The target is the bacterial ribosomal-protein-alanine N-acetyltransferase.

Target sequence: MLTQWFDDIRPMTTADIEHIRILESQELSPWNEHDLKEELVRRHGVQFVVQKERSCIGWCCASYCRDEAELLRLVVAHEWRRRGIATALLQKTVMLLDRLGVVHLFLEVRAGNRAARQFYTKNRFIVAGKRSAYYRQPREDALMMRSTISRKTRDDKDEEHTRL

Starting binder sequence: SSKEEALEFIEELQDLIENNKFKSPEEFEKAFKEFLEKYESKISDDIKEIAENTFLNYFIYFLLSNL

Computed backbone of the complex, before any changes:
């Protein structure tokens, strides 16, 4: 079942840049206005936001190339965490990527971020690698994680025609 | 810069999308094609590709939301 937030998720617009910048200010390595502008003009990108009242309370973005994609950012405001918002953002992103023909979704996470690792494991990501001292400020290893986007219709592409 | 030029065009595309989001998929796609024709000689191929991919993402988003 989709979370209660799934229908509140919409594509990012230029009007969201300042709100996302404020949301990002809570993060260890925040994206700045330049990064957000570059994301909106990414040749092969998807970007989603969740707005509550006049604030952006969560956002995510991904890039894709052929059948592969990378989840570049997934942020939820600290006071809004553990309410299914991150799950809803990820689900919407995966559904869009699936319709774009993406099969493999990758991400990187700080090795010490236990909450993020648990979240991605619950969402069918597995550890696919490790990069020593990948992050700076503070210095930390990265875990590379991967999920396979799989749909029944890819394995049974003509079955519906035979049933009708 | 080419980045600022692309952002301005994306803003215009986003206005188009907002004005047409409650139309049928066929009417929505027609509005986008007319928009591109209006600007075809005024934008680079790179900006055109960004716009086409942005439109496709919105089109898929609306299909997912209206089901």
């Amino acid at each position: 079942m989709l979370t209660q937030w799934f229908d509140d998720i919409r594509p990012m617009t230029t009007a969201d840049i300042e709100h996302i910048r404020i949301l990002e200010s809570q993060e260890l390595s925040p994206w700045n206005e330049h990064d957000l502008k570059e994301e909106l003009v990414r040749r092969h990108g998807v970007q989603f936001v969740v707005q509550k009242e006049r604030s952006c309370i969560g956002w995510c973005c991904a890039s894709y190339c052929r059948d592969e994609a990378e989840l570049l950012r997934l942020v939820v405001a600290h006071e809004w965490r553990r309410r299914g918002i991150a799950t809803a953002l990820l689900q919407k992103t995966v559904m869009l990527l699936d319709r774009l023909g993406v099969v493999h979704l990758f991400l990187e996470v700080r090795a010490g971020n236990r909450a993020a690792r648990q979240f991605y494991t619950k969402n069918r990501f597995i550890v696919a690698g490790k990069r020593s001292a990948y992050y700076r400020q503070p210095r930390e290893d990265a875990l590379m994680m991967r999920s396979t986007i799989s749909r029944k219709t890819r394995d049974d592409k003509d079955e519906e025609h035979t049933r009708l | 810069s080419s980045k600022e030029e692309a952002l301005e065009f994306i803003e215009e595309l986003q206005d188009l999308i907002e004005n047409n989001k409650f139309k049928s998929p066929e009417e929505f796609e027609k509005a986008f094609k007319e928009f591109l024709e209006k600007y075809e000689s005024k934008i680079s191929d790179d900006i055109k590709e960004i716009a086409e991919n942005t439109f496709l993402n919105y089109f898929i988003y609306f299909l997912l939301s209206n089901l």

All structures and binding outcomes here are predictions from modeled complexes of target and binder, with nothing measured.

What happens if the binder changes from E to K at position 11, in its first helix?

Prediction: The substitution is computed to be favorable. E11 hydrogen-bonds to and rests against target T14, whereas K11 hardly reaches it. Elsewhere, binder Q14 gains a hydrogen bond to the target's M12 backbone, and binder N53 trades a backbone hydrogen bond to target R43 for packing against R43 and H44. These shifts do not clearly explain the gain, but the E11 bond seems dispensable. This mutant becomes the parent.

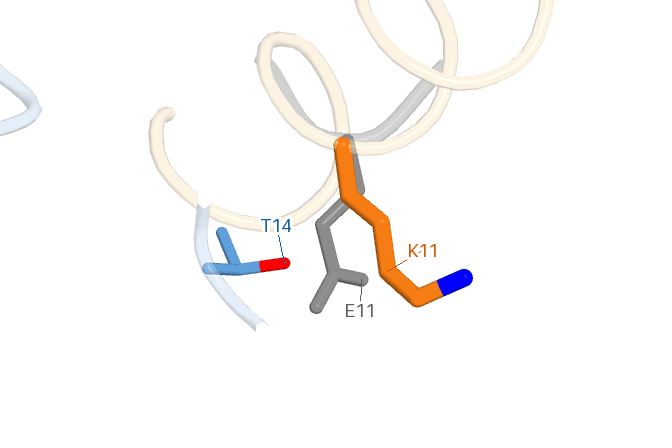
E to K at position 11 beside target T14, with the old side chain gray, the new one orange and target residues blue. In every panel, a dashed line is a polar contact in that particular model; the description keeps to bonds found in a majority of the models.

What about I to V at position 50 together with S to Q at position 65, both in the third helix?

Prediction: The pair is predicted to be deleterious. The smaller V50 still lies against target V41 and R43, and Q65 adds hydrogen bonds to target K92 and the D7 backbone, where serine had no lasting contact. Binder N53, however, loses its packing and its bond to the target's G45 backbone. Neither substitution can be blamed individually, and the parent stays.

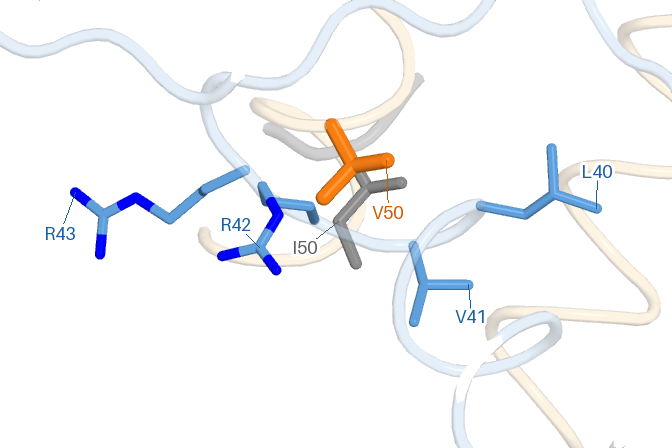
I to V at position 50, with target L40, V41, R42 and R43.

Does I to L at position 60, farther along the third helix, make a difference?

Prediction: It is predicted to be severely damaging, and is dropped. Both isomers nestle against target L96, R99 and L100, so the local partners do not explain the loss. Leucine branches farther from the backbone and may seat the helix differently, which would fit the rearranged contacts of binder N53 and the loss of packing between binder L7 and target L40.

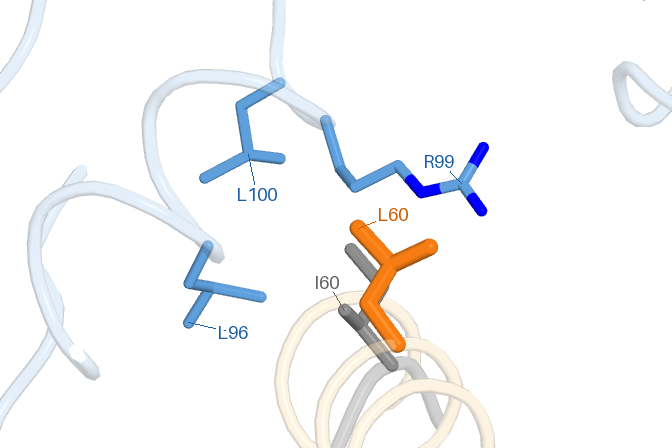
I to L at position 60, with target L96, R99 and L100.

How does the binder respond to K to P at position 38 with E to K at position 49?

Prediction: This mutant is computed to be highly unfavorable. Binder E49, in the third helix, forms a salt bridge with target R43, while K49 puts a positive charge beside that arginine. Position 38 makes no steady target contact with either residue, but proline could disturb the second helix. Either substitution might contribute, and neither is kept.

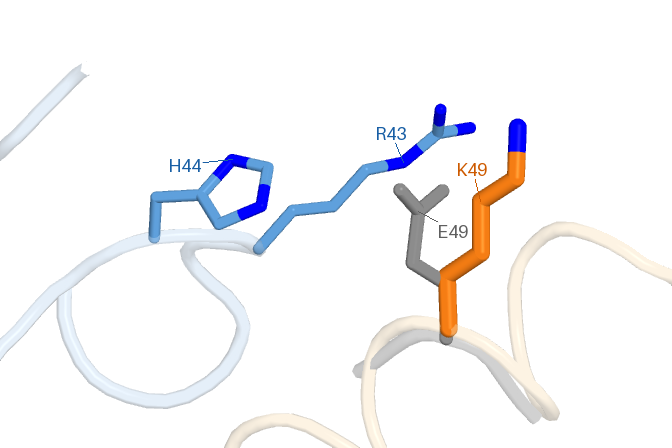
E to K at position 49, with target R43 and H44.

Suppose E to K at position 49 comes instead with L to M at position 64, late in the third helix?

Prediction: The combination is predicted to be strongly deleterious, and the parent is retained. In the parent, E49 pairs with target R43 and L64 lies against target M95 and L96. The mutant cannot be placed reliably on the target, so its contacts are unknown. Charge reversal near R43 is a plausible culprit, being shared with the previous mutant.

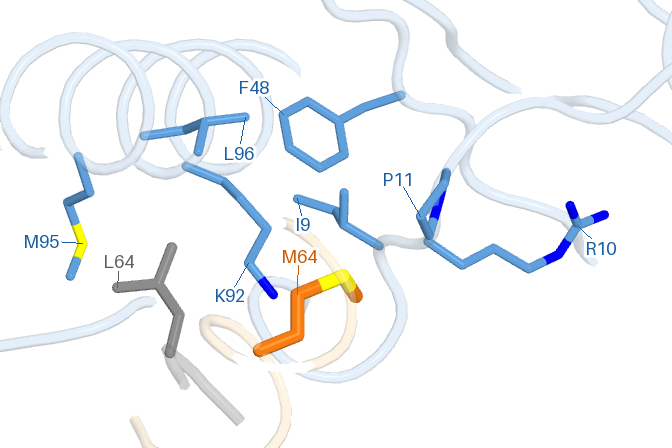
L to M at position 64, with target I9, R10, P11, F48, K92, M95 and L96.

And what does L to M at position 64 do alone?

Prediction: It is computed to be unfavorable, though less so than the pair, which suggests that K49 adds harm of its own. Methionine keeps the contacts with target M95 and L96 and also reaches K92. Its flexible chain may fit this hydrophobic patch less snugly than branched leucine. The parent keeps L64.

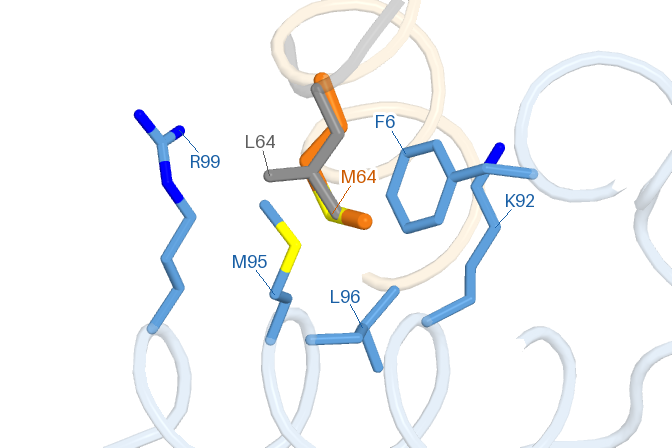
L to M at position 64, with target F6, K92, M95, L96 and R99.

What follows from I to Q at position 50?

Prediction: The substitution is predicted to be very damaging. Binder I50 sits against target V41 and R43, whereas the glutamine mutant has no dependable modeled binding arrangement. A polar amide is probably costly to bury against valine, so I50 remains.

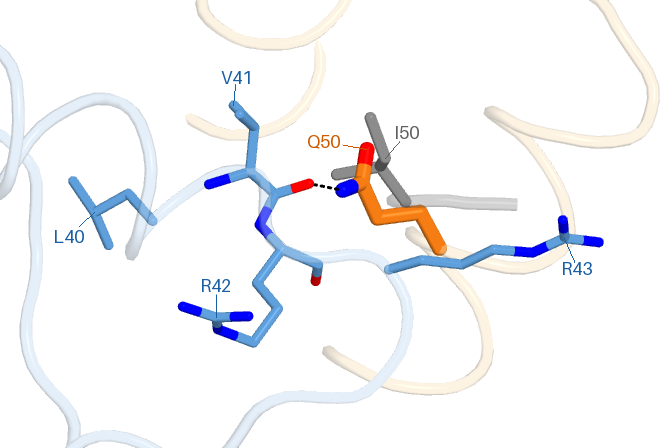
I to Q at position 50, with target L40, V41, R42 and R43.

What if the third helix takes L to K at position 63?

Prediction: This one is predicted to be neutral. Leucine and lysine both only graze target R99. A positive charge seems to cost little at this rim position, perhaps because it can point into solvent. The parent is unchanged.

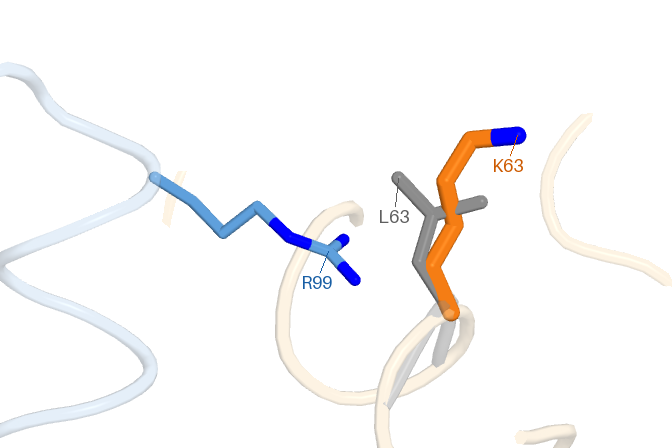
L to K at position 63, with target R99.

How about D to I at position 46, near the start of the third helix?

Prediction: The mutant is computed to be strongly unfavorable and is set aside. Binder D46 lies against target R43 and forms a salt bridge with it, which isoleucine cannot do. The mutant's placement is too uncertain to describe, but the result suggests that R43 needs acidic partners.

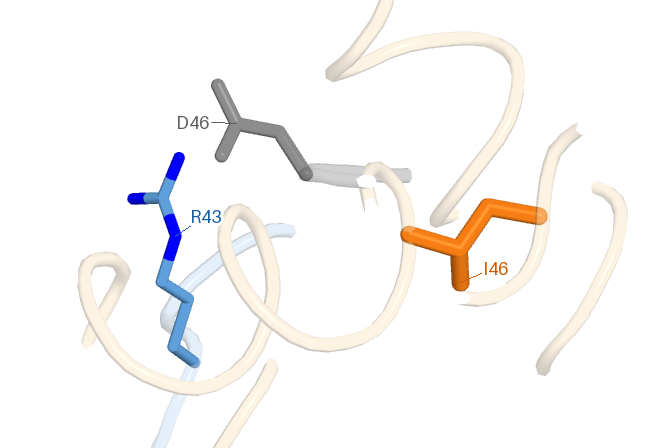
D to I at position 46 near target R43, with the mutant laid onto the parent's pose.

What comes of K to F at position 3, in the first helix, with Y to W at position 58, in the third?

Prediction: Together they are predicted to be advantageous. Binder K3 has a hydrogen bond to target H34 and a salt bridge with E38. F3 gives these up to spread across target H34, K37, E38 and V41, while W58 rests on target P11 as tyrosine did. Binder Q14 also swaps its bond to the target's M12 backbone for one to T14. Broader nonpolar burial may explain the gain, although neither substitution can claim it alone. Both pass into the new parent.

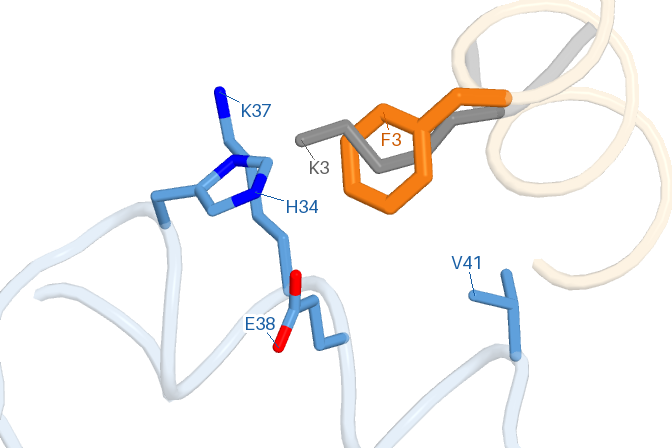
K to F at position 3, with target H34, K37, E38 and V41.

On this parent, what does I to V at position 50 do by itself?

Prediction: It is predicted to be tolerated, with no real change. Valine lets go of target R43 but stays against V41. Taken with the glutamine result, this suggests that nonpolar character matters more here than exact size. I50 is retained.

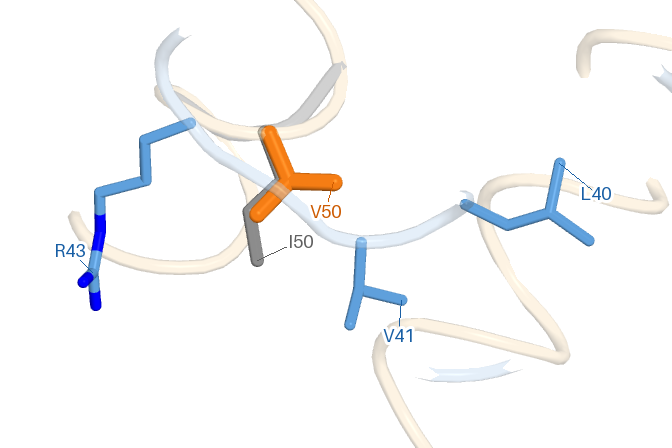
I to V at position 50, with target L40, V41 and R43.

What is the effect of N to R at position 53, midway along the third helix?

Prediction: A strongly deleterious effect is predicted. Binder N53 hydrogen-bonds to target Y64 and the backbone of R42 and G45, and it tucks against R43 and H44. Arginine keeps only the packing with R43. A compact amide that both donates and accepts hydrogen bonds probably suits this loop far better than a long cation. N53 stays.

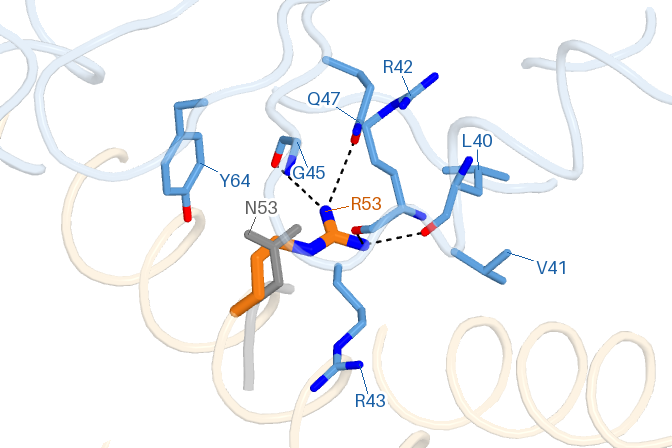
N to R at position 53, with target L40, V41, R42, R43, G45, Q47 and Y64.

Does I to V at position 10, in the first helix, matter?

Prediction: It is predicted to be neutral. Isoleucine only brushes target L40 and V41, and valine only L40, so the missing carbon seems to contribute little. The parent stands.

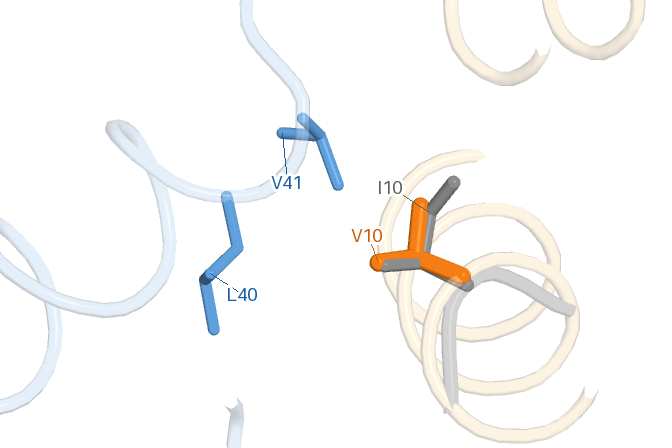
I to V at position 10, with target L40 and V41.

What happens with F to L at position 3?

Prediction: Leucine is predicted to be tolerated, without a gain. It loses target H34 but still covers K37, E38 and V41, and binder E4 picks up a salt bridge with K37. An aromatic ring therefore appears unnecessary, though the parent keeps F3.

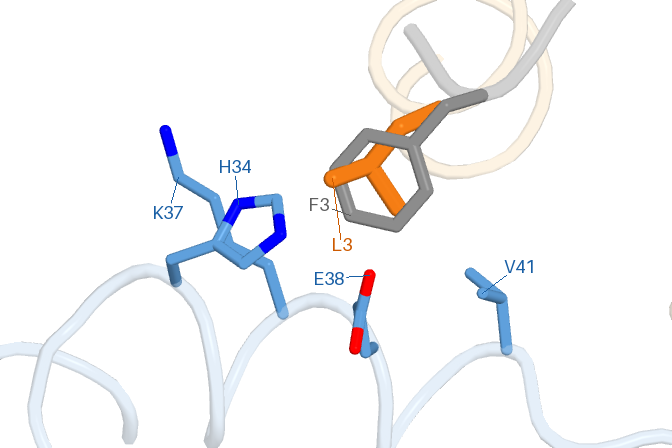
F to L at position 3, with target H34, K37, E38 and V41.

Where do E to Q at position 18 and E to K at position 37 lead?

Prediction: The pair is predicted to be neutral and is not carried forward. Binder position 18, in the first helix, scarcely meets target T13 with either residue, and position 37, in the second, has no persistent target contact. Charge this far from the main contacts seems to matter little.

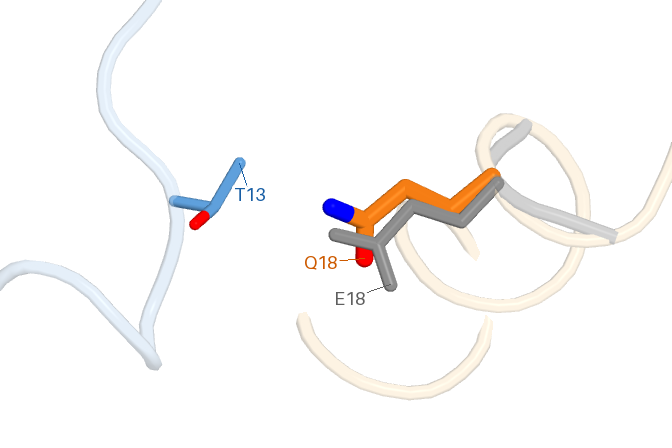
E to Q at position 18, with target T13.

What about Y to A at position 61, in the third helix?

Prediction: This substitution is computed to be very unfavorable, so Y61 is kept. The tyrosine lies against target R10 and P11. Alanine touches P11 and F48 but loses R10, and the contacts of binder Q14 and N53 shift. A methyl group probably cannot fill the space the ring occupies.

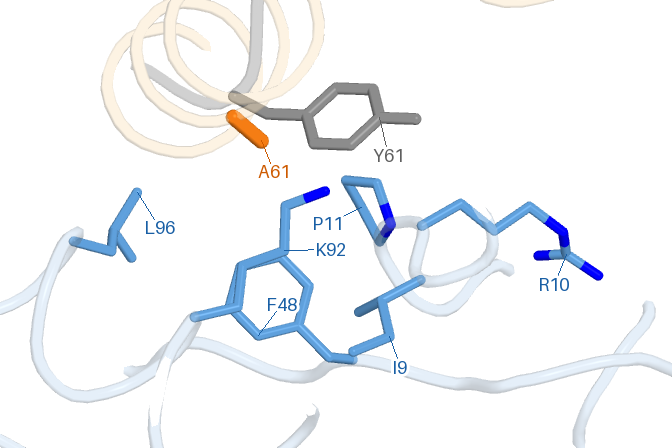
Y to A at position 61, with target I9, R10, P11, F48, K92 and L96.

How does the binder fare with K to E at position 21, in a loop, and S to Q at position 65?

Prediction: The mutant is predicted to be neutral, and the parent stays. Position 21 makes no steady target contact either way. Q65 again hydrogen-bonds to target K92, with no net benefit, perhaps because water competes at this edge. Since V50 is also tolerated on this parent, the earlier loss with V50 and Q65 may depend on their combination or on the earlier parent.

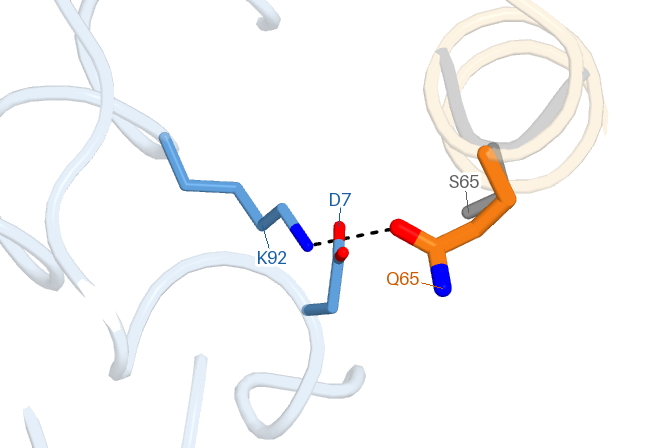
S to Q at position 65, with target D7 and K92.

The best design overall carries K to F at position 3, E to K at position 11 and Y to W at position 58. It is predicted to bind far better than the starting binder, through a confidently modeled interface.

Final binder sequence: SSFEEALEFIKELQDLIENNKFKSPEEFEKAFKEFLEKYESKISDDIKEIAENTFLNWFIYFLLSNL

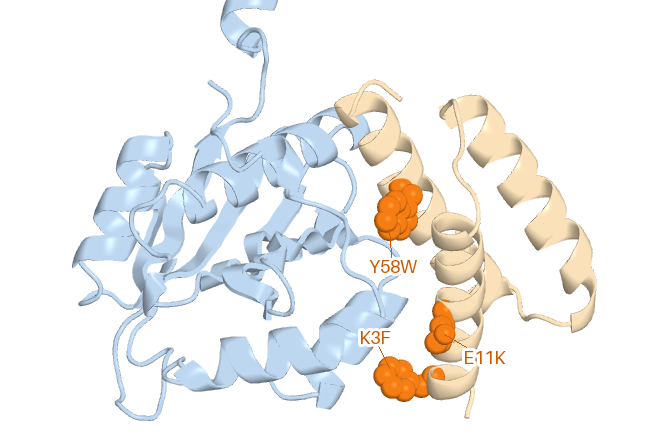
The final complex, with the target pale blue, the binder pale orange and side chains that differ from the start as orange spheres.

What, then, does this target want from a binder? The predictions favor nonpolar cover around target V41, supplied by binder F or L at position 3, A6, L7, and I or V at position 50. They favor acids at binder positions 46 and 49 for target R43, and asparagine at 53 to hydrogen-bond with the surrounding loop. Large aromatics, W58 and Y61, suit the surface around target P11, while the patch formed by target M95, L96, R99 and L100 prefers binder I60 and L64 even over close relatives.

The predictions argue against removing or reversing the negative charge near target R43, and against glutamine at binder position 50, arginine at 53 or alanine at 61. Binder positions 10, 18, 21, 37 and 63 appear more forgiving, and an extra hydrogen bond at the rim brings no predicted gain in the mutants that have it at position 65.